Scientist: Which part of UPF0260 protein PM0539, a bacterial protein, does this 81-residue minibinder cover? These are the sequences at the outset.
Target: MKSSIEPDFWKHKTLLEMTDAEWEALCDGCGKCCYRKFIEGHGKRKKLYYTRIACNLLDLETGRCTNYAKRFQLETDCTKLTKKNLPDFHWLPPTCAYRLLNENKPLFDWHPLISGDPHSVKKANILIKQGIHEKDVIDWFEFVVDGH
Starting binder: MKKKYKIRVEIKNPDKKKYELVYTEDFEGTEEEAYKRIEEIGKEYQKKAVAFKVNAILPDGIIDIEAIFSKGRIVYRPRNN

Colleague: It covers a patch where grease and charge sit side by side. The target's F38, I39, W140 and F141 give it a greasy, aromatic centre. Around that lie acidic residues, E40, D77, E134 and D139, with basic R36 and K37 close by. The binder's strand 5 runs along this patch: V75 sits against the target's F38 and F141, R73 pairs with E40, and R77 pairs with D77 and E134. Every structure and every ranking we discuss is computed; nothing here has been measured in a laboratory.

Scientist: If we introduce S70Y, should we expect the binder to improve?

Colleague: No, a decline is predicted, so the starting design stays the parent. S70 is on strand 4, where its small side chain hydrogen-bonds to D139 and to the backbone of I138 and W140. The model can't place Y70 with confidence, so the contacts don't settle the reason. Perhaps the bulky ring doesn't fit where serine did.

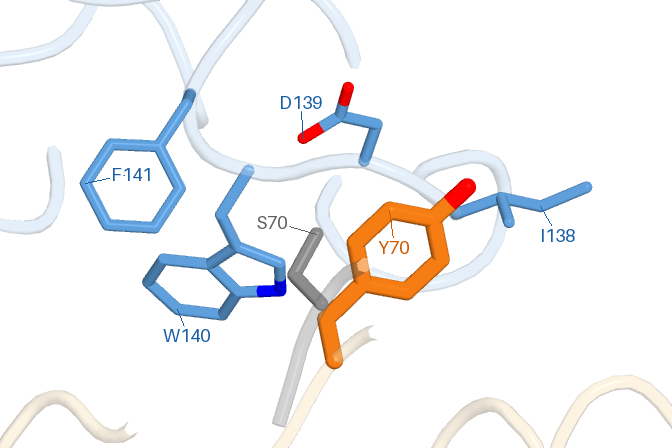
S70Y, with the old side chain in gray, the new one in orange and the target's I138, D139, W140 and F141 in blue. Only one of the repeated predictions is pictured each time, with dashes for its possible hydrogen bonds; the discussion ignores those that don't recur across predictions.

Scientist: Is the S70K + V75I version a better binder than the parent?

Colleague: No, it's predicted to be the poorer one, and the parent stays. K70 replaces the same hydrogen-bonding serine, while I75 replaces a valine resting on F38 and F141. Neither new side chain is placed confidently, and the two swaps came together, so the loss can't be pinned on either.

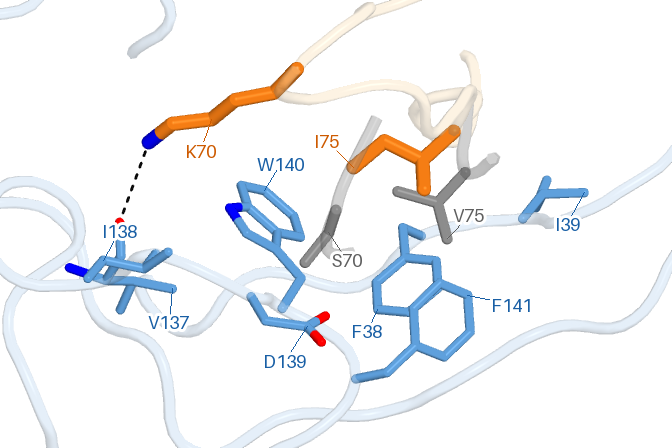
S70K and V75I, beside the target's F38, I39, V137, I138, D139, W140 and F141.

Scientist: Give me a call on K12Y + P78L: keep, cut or indifferent?

Colleague: Keep; binding is predicted to improve, and this candidate becomes the parent. On strand 1, K12 hydrogen-bonds to the backbone of E134, K135 and V137. Y12 keeps only the K135 bond but lays its ring against K135 and I138. In the loop after strand 5, P78 touches K37 and I39; L78 still does, and adds a backbone-to-backbone hydrogen bond with K37. More greasy contact may be the reason, though the pair can't be separated.

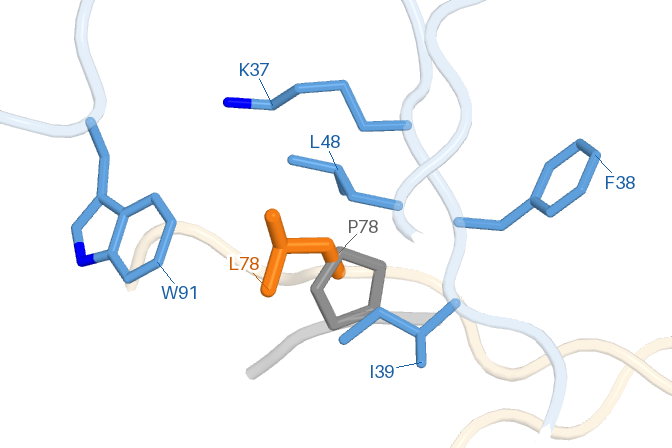
P78L, beside the target's K37, F38, I39, L48 and W91.

Scientist: True or false: V75I, this time alone, makes the binder a weaker binder of the target.

Colleague: False; it's predicted to become stronger, and I75 joins the parent. In the middle of strand 5, V75 touches F38, E40 and F141. Isoleucine keeps all three and reaches W140 as well. Its extra carbon probably covers more of this aromatic surface.

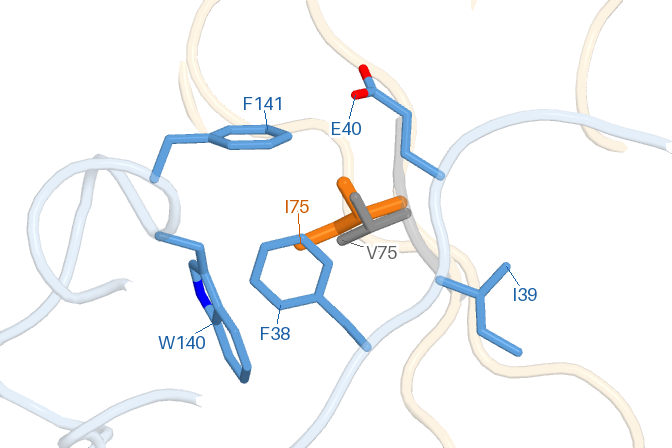
V75I, beside the target's F38, I39, E40, W140 and F141.

Scientist: Is I74S a gain-of-affinity substitution?

Colleague: No, it's predicted to reduce affinity, so the parent keeps I74. This strand 5 residue only grazes E40, and so does S74, which means direct contact doesn't explain the drop. I74 may instead be greasy support within the binder itself, a role that polar serine would fill poorly.

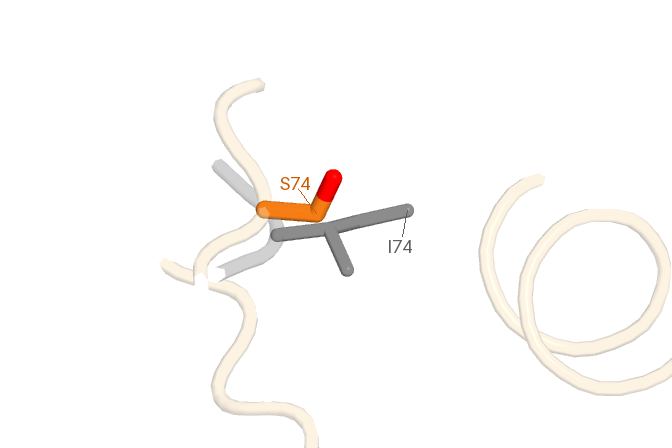
I74S, with no target residue close enough to be drawn.

Scientist: What happens to binding when the binder carries I74D?

Colleague: It probably deteriorates, by the same predictions, and the parent is unchanged. D74 has no more than the same faint touch on E40. The inference from serine still fits: a charged side chain is also a poor stand-in for a greasy one, even where the target is hardly involved.

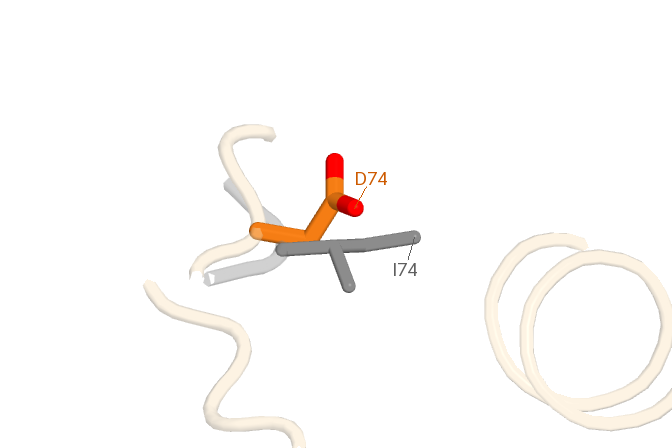
I74D, again with no target residue close enough to be drawn.

Scientist: If we introduce S70E + R77K, should we expect improvement?

Colleague: No, a decline is predicted, and both swaps are dropped. E70 does hydrogen-bond to the backbone of W140, but it puts a negative charge near D139. On strand 5, K77 keeps R77's salt bridge with D77, gains one with E134, and stays close to like-charged R36. The E70–D139 repulsion is a plausible cause, but neither swap was tested alone.

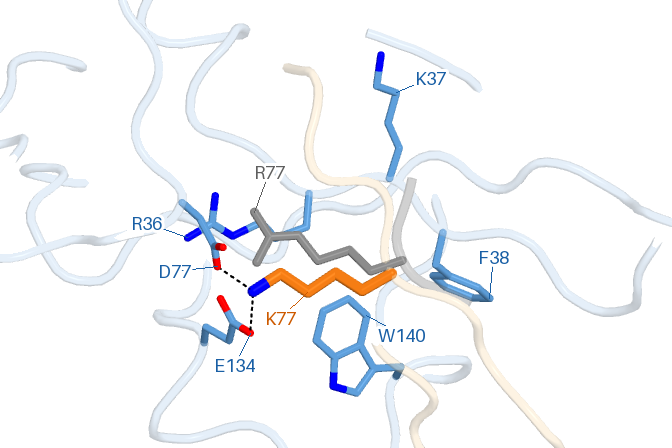
R77K, beside the target's R36, K37, F38, D77, E134 and W140.

Scientist: And S70Y again, on the present parent: is that version the better binder?

Colleague: Yes, it's predicted to be better, and Y70 is carried forward. The serine's hydrogen bonds to the backbone of I138 and W140 go, and the tyrosine lies against I138 and D139 instead. A broad ring may suit this spot once its surroundings allow it. The same swap ranked worse on the starting design, which lacked Y12, I75 and L78; the contacts don't show which of those matters.

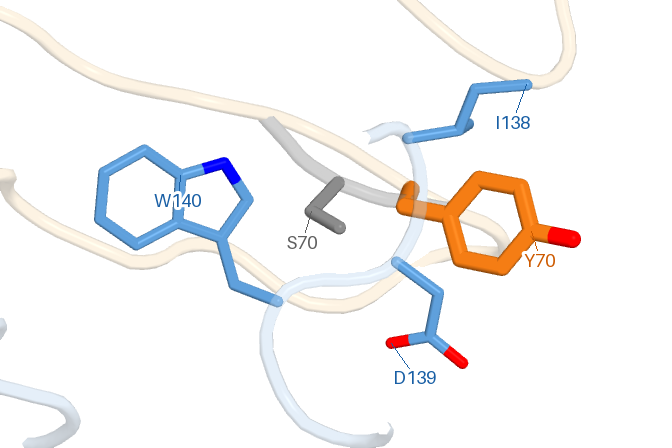
S70Y on the later parent, beside the target's I138, D139 and W140.

Scientist: Keep, cut or indifferent on Y12H + Y19Q?

Colleague: Cut; binding is predicted to worsen by a large margin, and the parent stands. Y12 rests on I138, while Y19, on strand 2, only brushes V137 and I138. With both replaced, the whole binder settles differently. H12 now bonds to D139 and touches F141, but the binder's I68 leaves W140 and Y70 leaves I138. Losing those greasy contacts may be the cost, and the pair doesn't say which swap causes it.

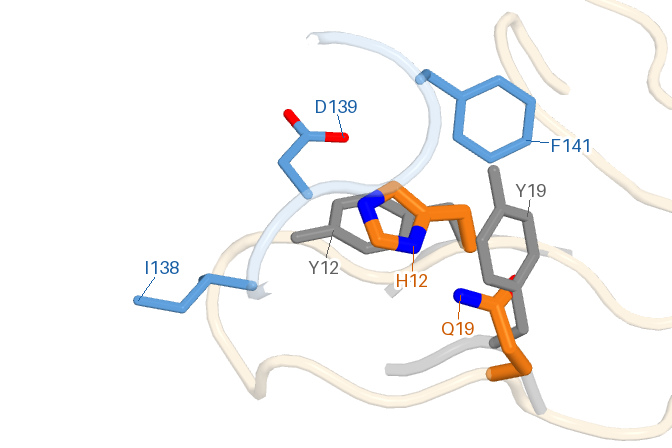
Y12H and Y19Q, with the old binder laid onto the new pose, beside the target's I138, D139 and F141.

Scientist: True or false: Y70F makes the binder weaker.

Colleague: False; its predicted binding barely shifts, and the parent keeps Y70. Phenylalanine touches the same I138 and D139. The two side chains differ only by a hydroxyl, so it's probably the ring that does the work here.

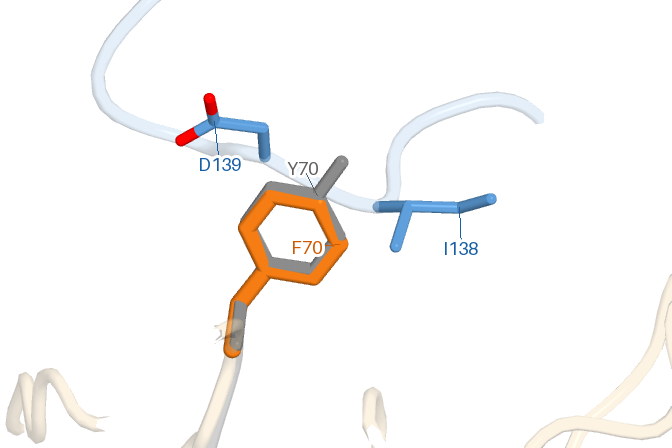
Y70F, beside the target's I138 and D139.

Scientist: Is Y19I, on its own, a gain-of-affinity substitution?

Colleague: No, it's predicted to reduce affinity greatly, so Y19 stays. I19 gains contact with F141, yet the binder again moves on the target, and Y70 loses both I138 and D139. Y19 has little direct contact to lose, so its value may lie in helping to hold the binder's placement. Isoleucine, though greasy, lacks the tyrosine's ring and hydroxyl.

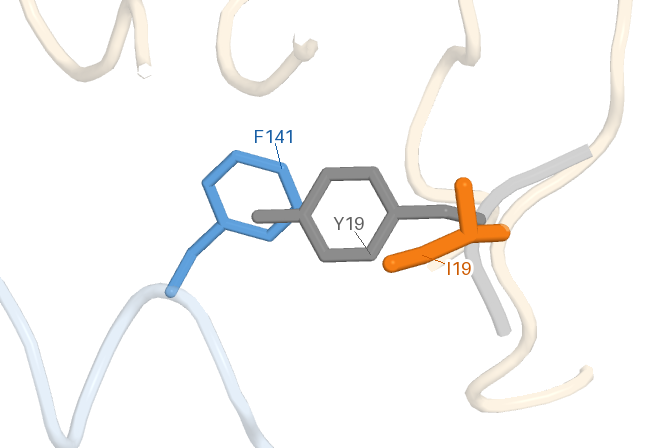
Y19I, with the old binder laid onto the new pose, beside the target's F141.

Scientist: What happens to binding with N80Q?

Colleague: It probably stays level, according to the model, and the parent is kept. N80 is near the binder's tail, where its backbone hydrogen-bonds to D77 and its side chain to T79 and the backbone of D77. The longer Q80 side chain bonds to the backbone of the target's C33 and Y35 instead, while neighbouring R79 loses its salt bridge with D77. Gains and losses may roughly cancel.

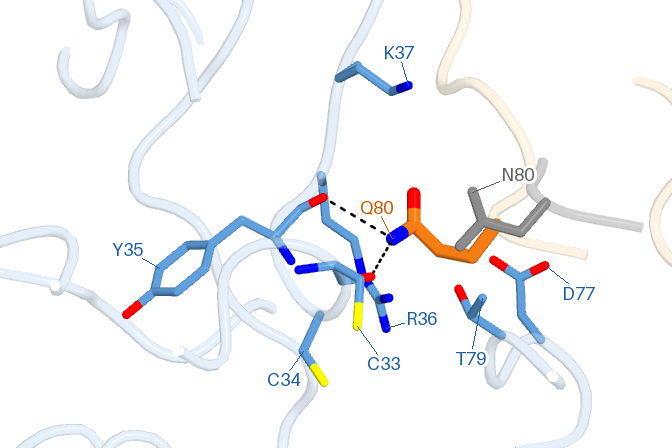
N80Q, beside the target's C33, C34, Y35, R36, K37, D77 and T79.

Scientist: If we introduce E39S, should we expect the binder to improve?

Colleague: No, no meaningful change is expected, and the parent stays. E39, on helix 1, hydrogen-bonds to the target's H42, and S39 makes no lasting contact at all. That bond probably contributes little.

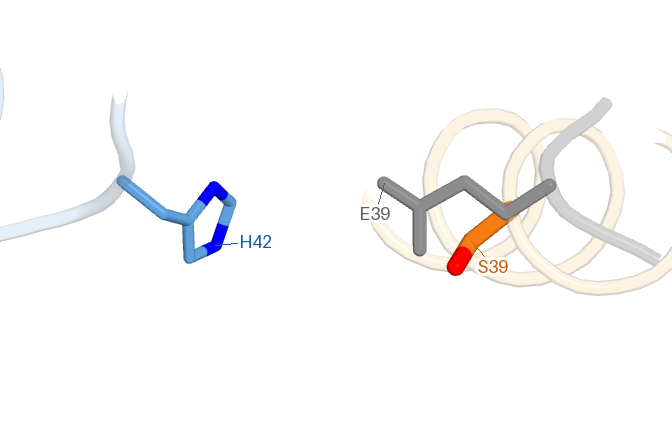
E39S, beside the target's H42.

Scientist: Is the R73L version a better binder than the parent?

Colleague: No, it's predicted to be poorer, so R73 remains. On strand 5, R73 pairs with E40 and rests on F141. Leucine keeps the F141 contact but has no charge to offer E40, which is the likeliest reason. The binder's N80 also loses some of its hold on D77.

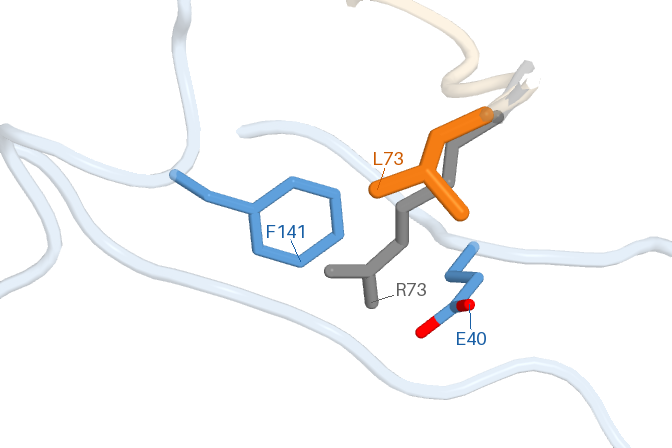
R73L, beside the target's E40 and F141.

Scientist: Your call on E39K: keep, cut or indifferent?

Colleague: Indifferent; predicted binding is flat, and the parent doesn't change. K39 reverses the charge and merely grazes H42. As with serine, giving up the hydrogen bond seems to cost little.

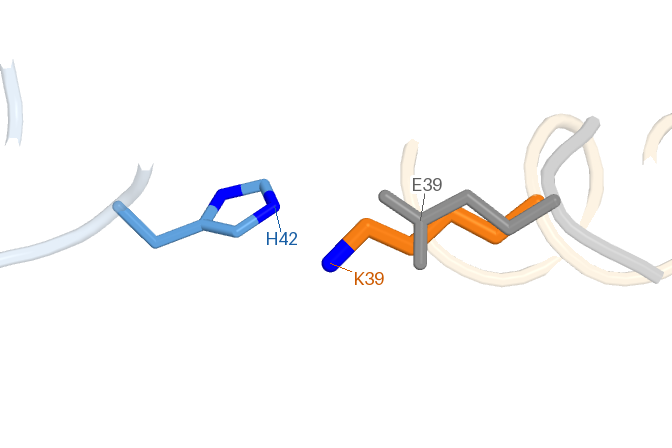
E39K, beside the target's H42.

Scientist: True or false: R73W makes the binder a weaker one.

Colleague: True; it's predicted to be far weaker, and R73 is retained. Tryptophan still touches F141, but like leucine it can't form the salt bridge with E40. Its bulk may add to the harm, since L78 also loses I39 and R79 loses its packing against D77.

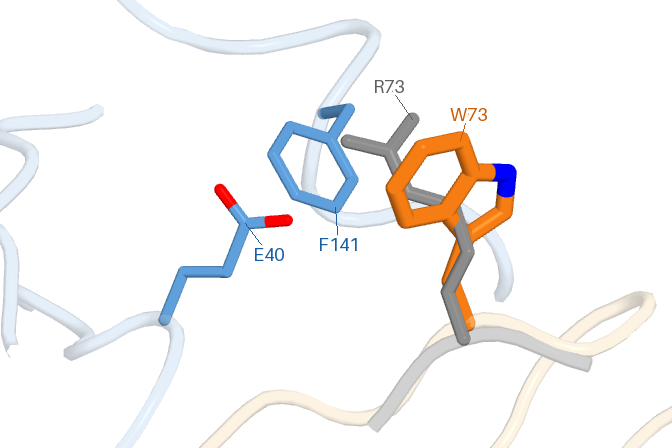
R73W, beside the target's E40 and F141.

Scientist: Is E39D + L78M a gain-of-affinity change?

Colleague: No, affinity is predicted to be about the same, and the parent stays. D39 has no lasting contact with H42. M78 keeps the backbone pairing with K37 and gains W91, but gives up I39 and L48. Methionine is also greasy and of similar size, which may be why little changes, though a joint test could hide small opposing effects.

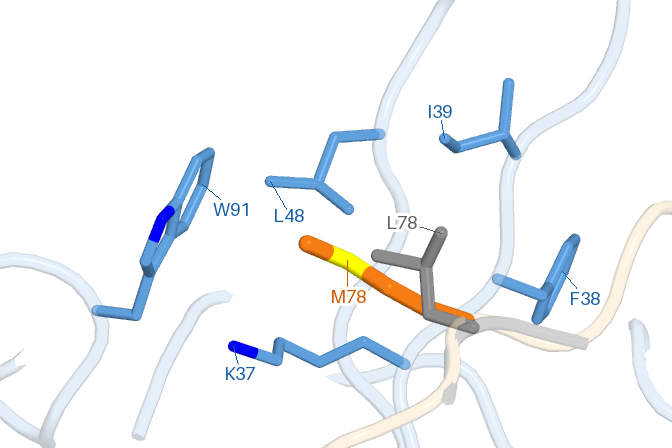
L78M, beside the target's K37, F38, I39, L48 and W91.

Scientist: So which design comes out on top, and how does it differ from the start?

Colleague: The parent that gained S70Y on its second appearance. It carries K12Y, S70Y, V75I and P78L, and is predicted to bind far better than the starting design.
Final binder: MKKKYKIRVEIYNPDKKKYELVYTEDFEGTEEEAYKRIEEIGKEYQKKAVAFKVNAILPDGIIDIEAIFYKGRIIYRLRNN

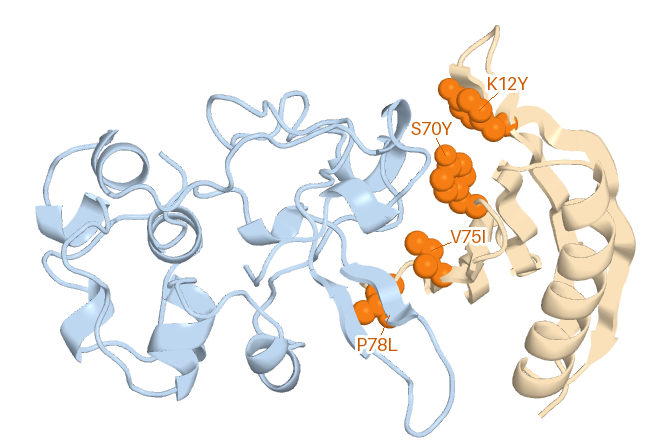
The whole final complex, target in pale blue and binder in pale orange, with the side chains that differ from the start as orange spheres.

Scientist: What does this target want from a binder, then?

Colleague: The predictions favor a greasy strand 5 with charge placed precisely. Position 75 wants a branched, greasy side chain, and isoleucine beats valine against F38, W140 and F141. Position 73 wants arginine: it answers E40 while touching F141, and neither leucine nor tryptophan replaces it. R77 pairs with D77 and E134, but its only swap came alongside S70E, so its own weight is unclear.

At position 70, an aromatic ring is favored beside I138 and D139, but only in the later background. Glutamate and lysine ranked worse there, each with a second swap. Leucine at 78 looks good next to K37 and I39, with methionine perhaps as good; leucine's gain arrived together with Y12, so the credit is shared.

Some positions matter without much contact. Keep I74 greasy, avoiding serine and aspartate, and keep Y19, since both candidates that changed it moved the binder and ranked far worse. Positions 39 and 80 look tolerant of the swaps tried. Above all, avoid giving up the charge that meets E40, and retest a swap when its surroundings change, as S70Y shows.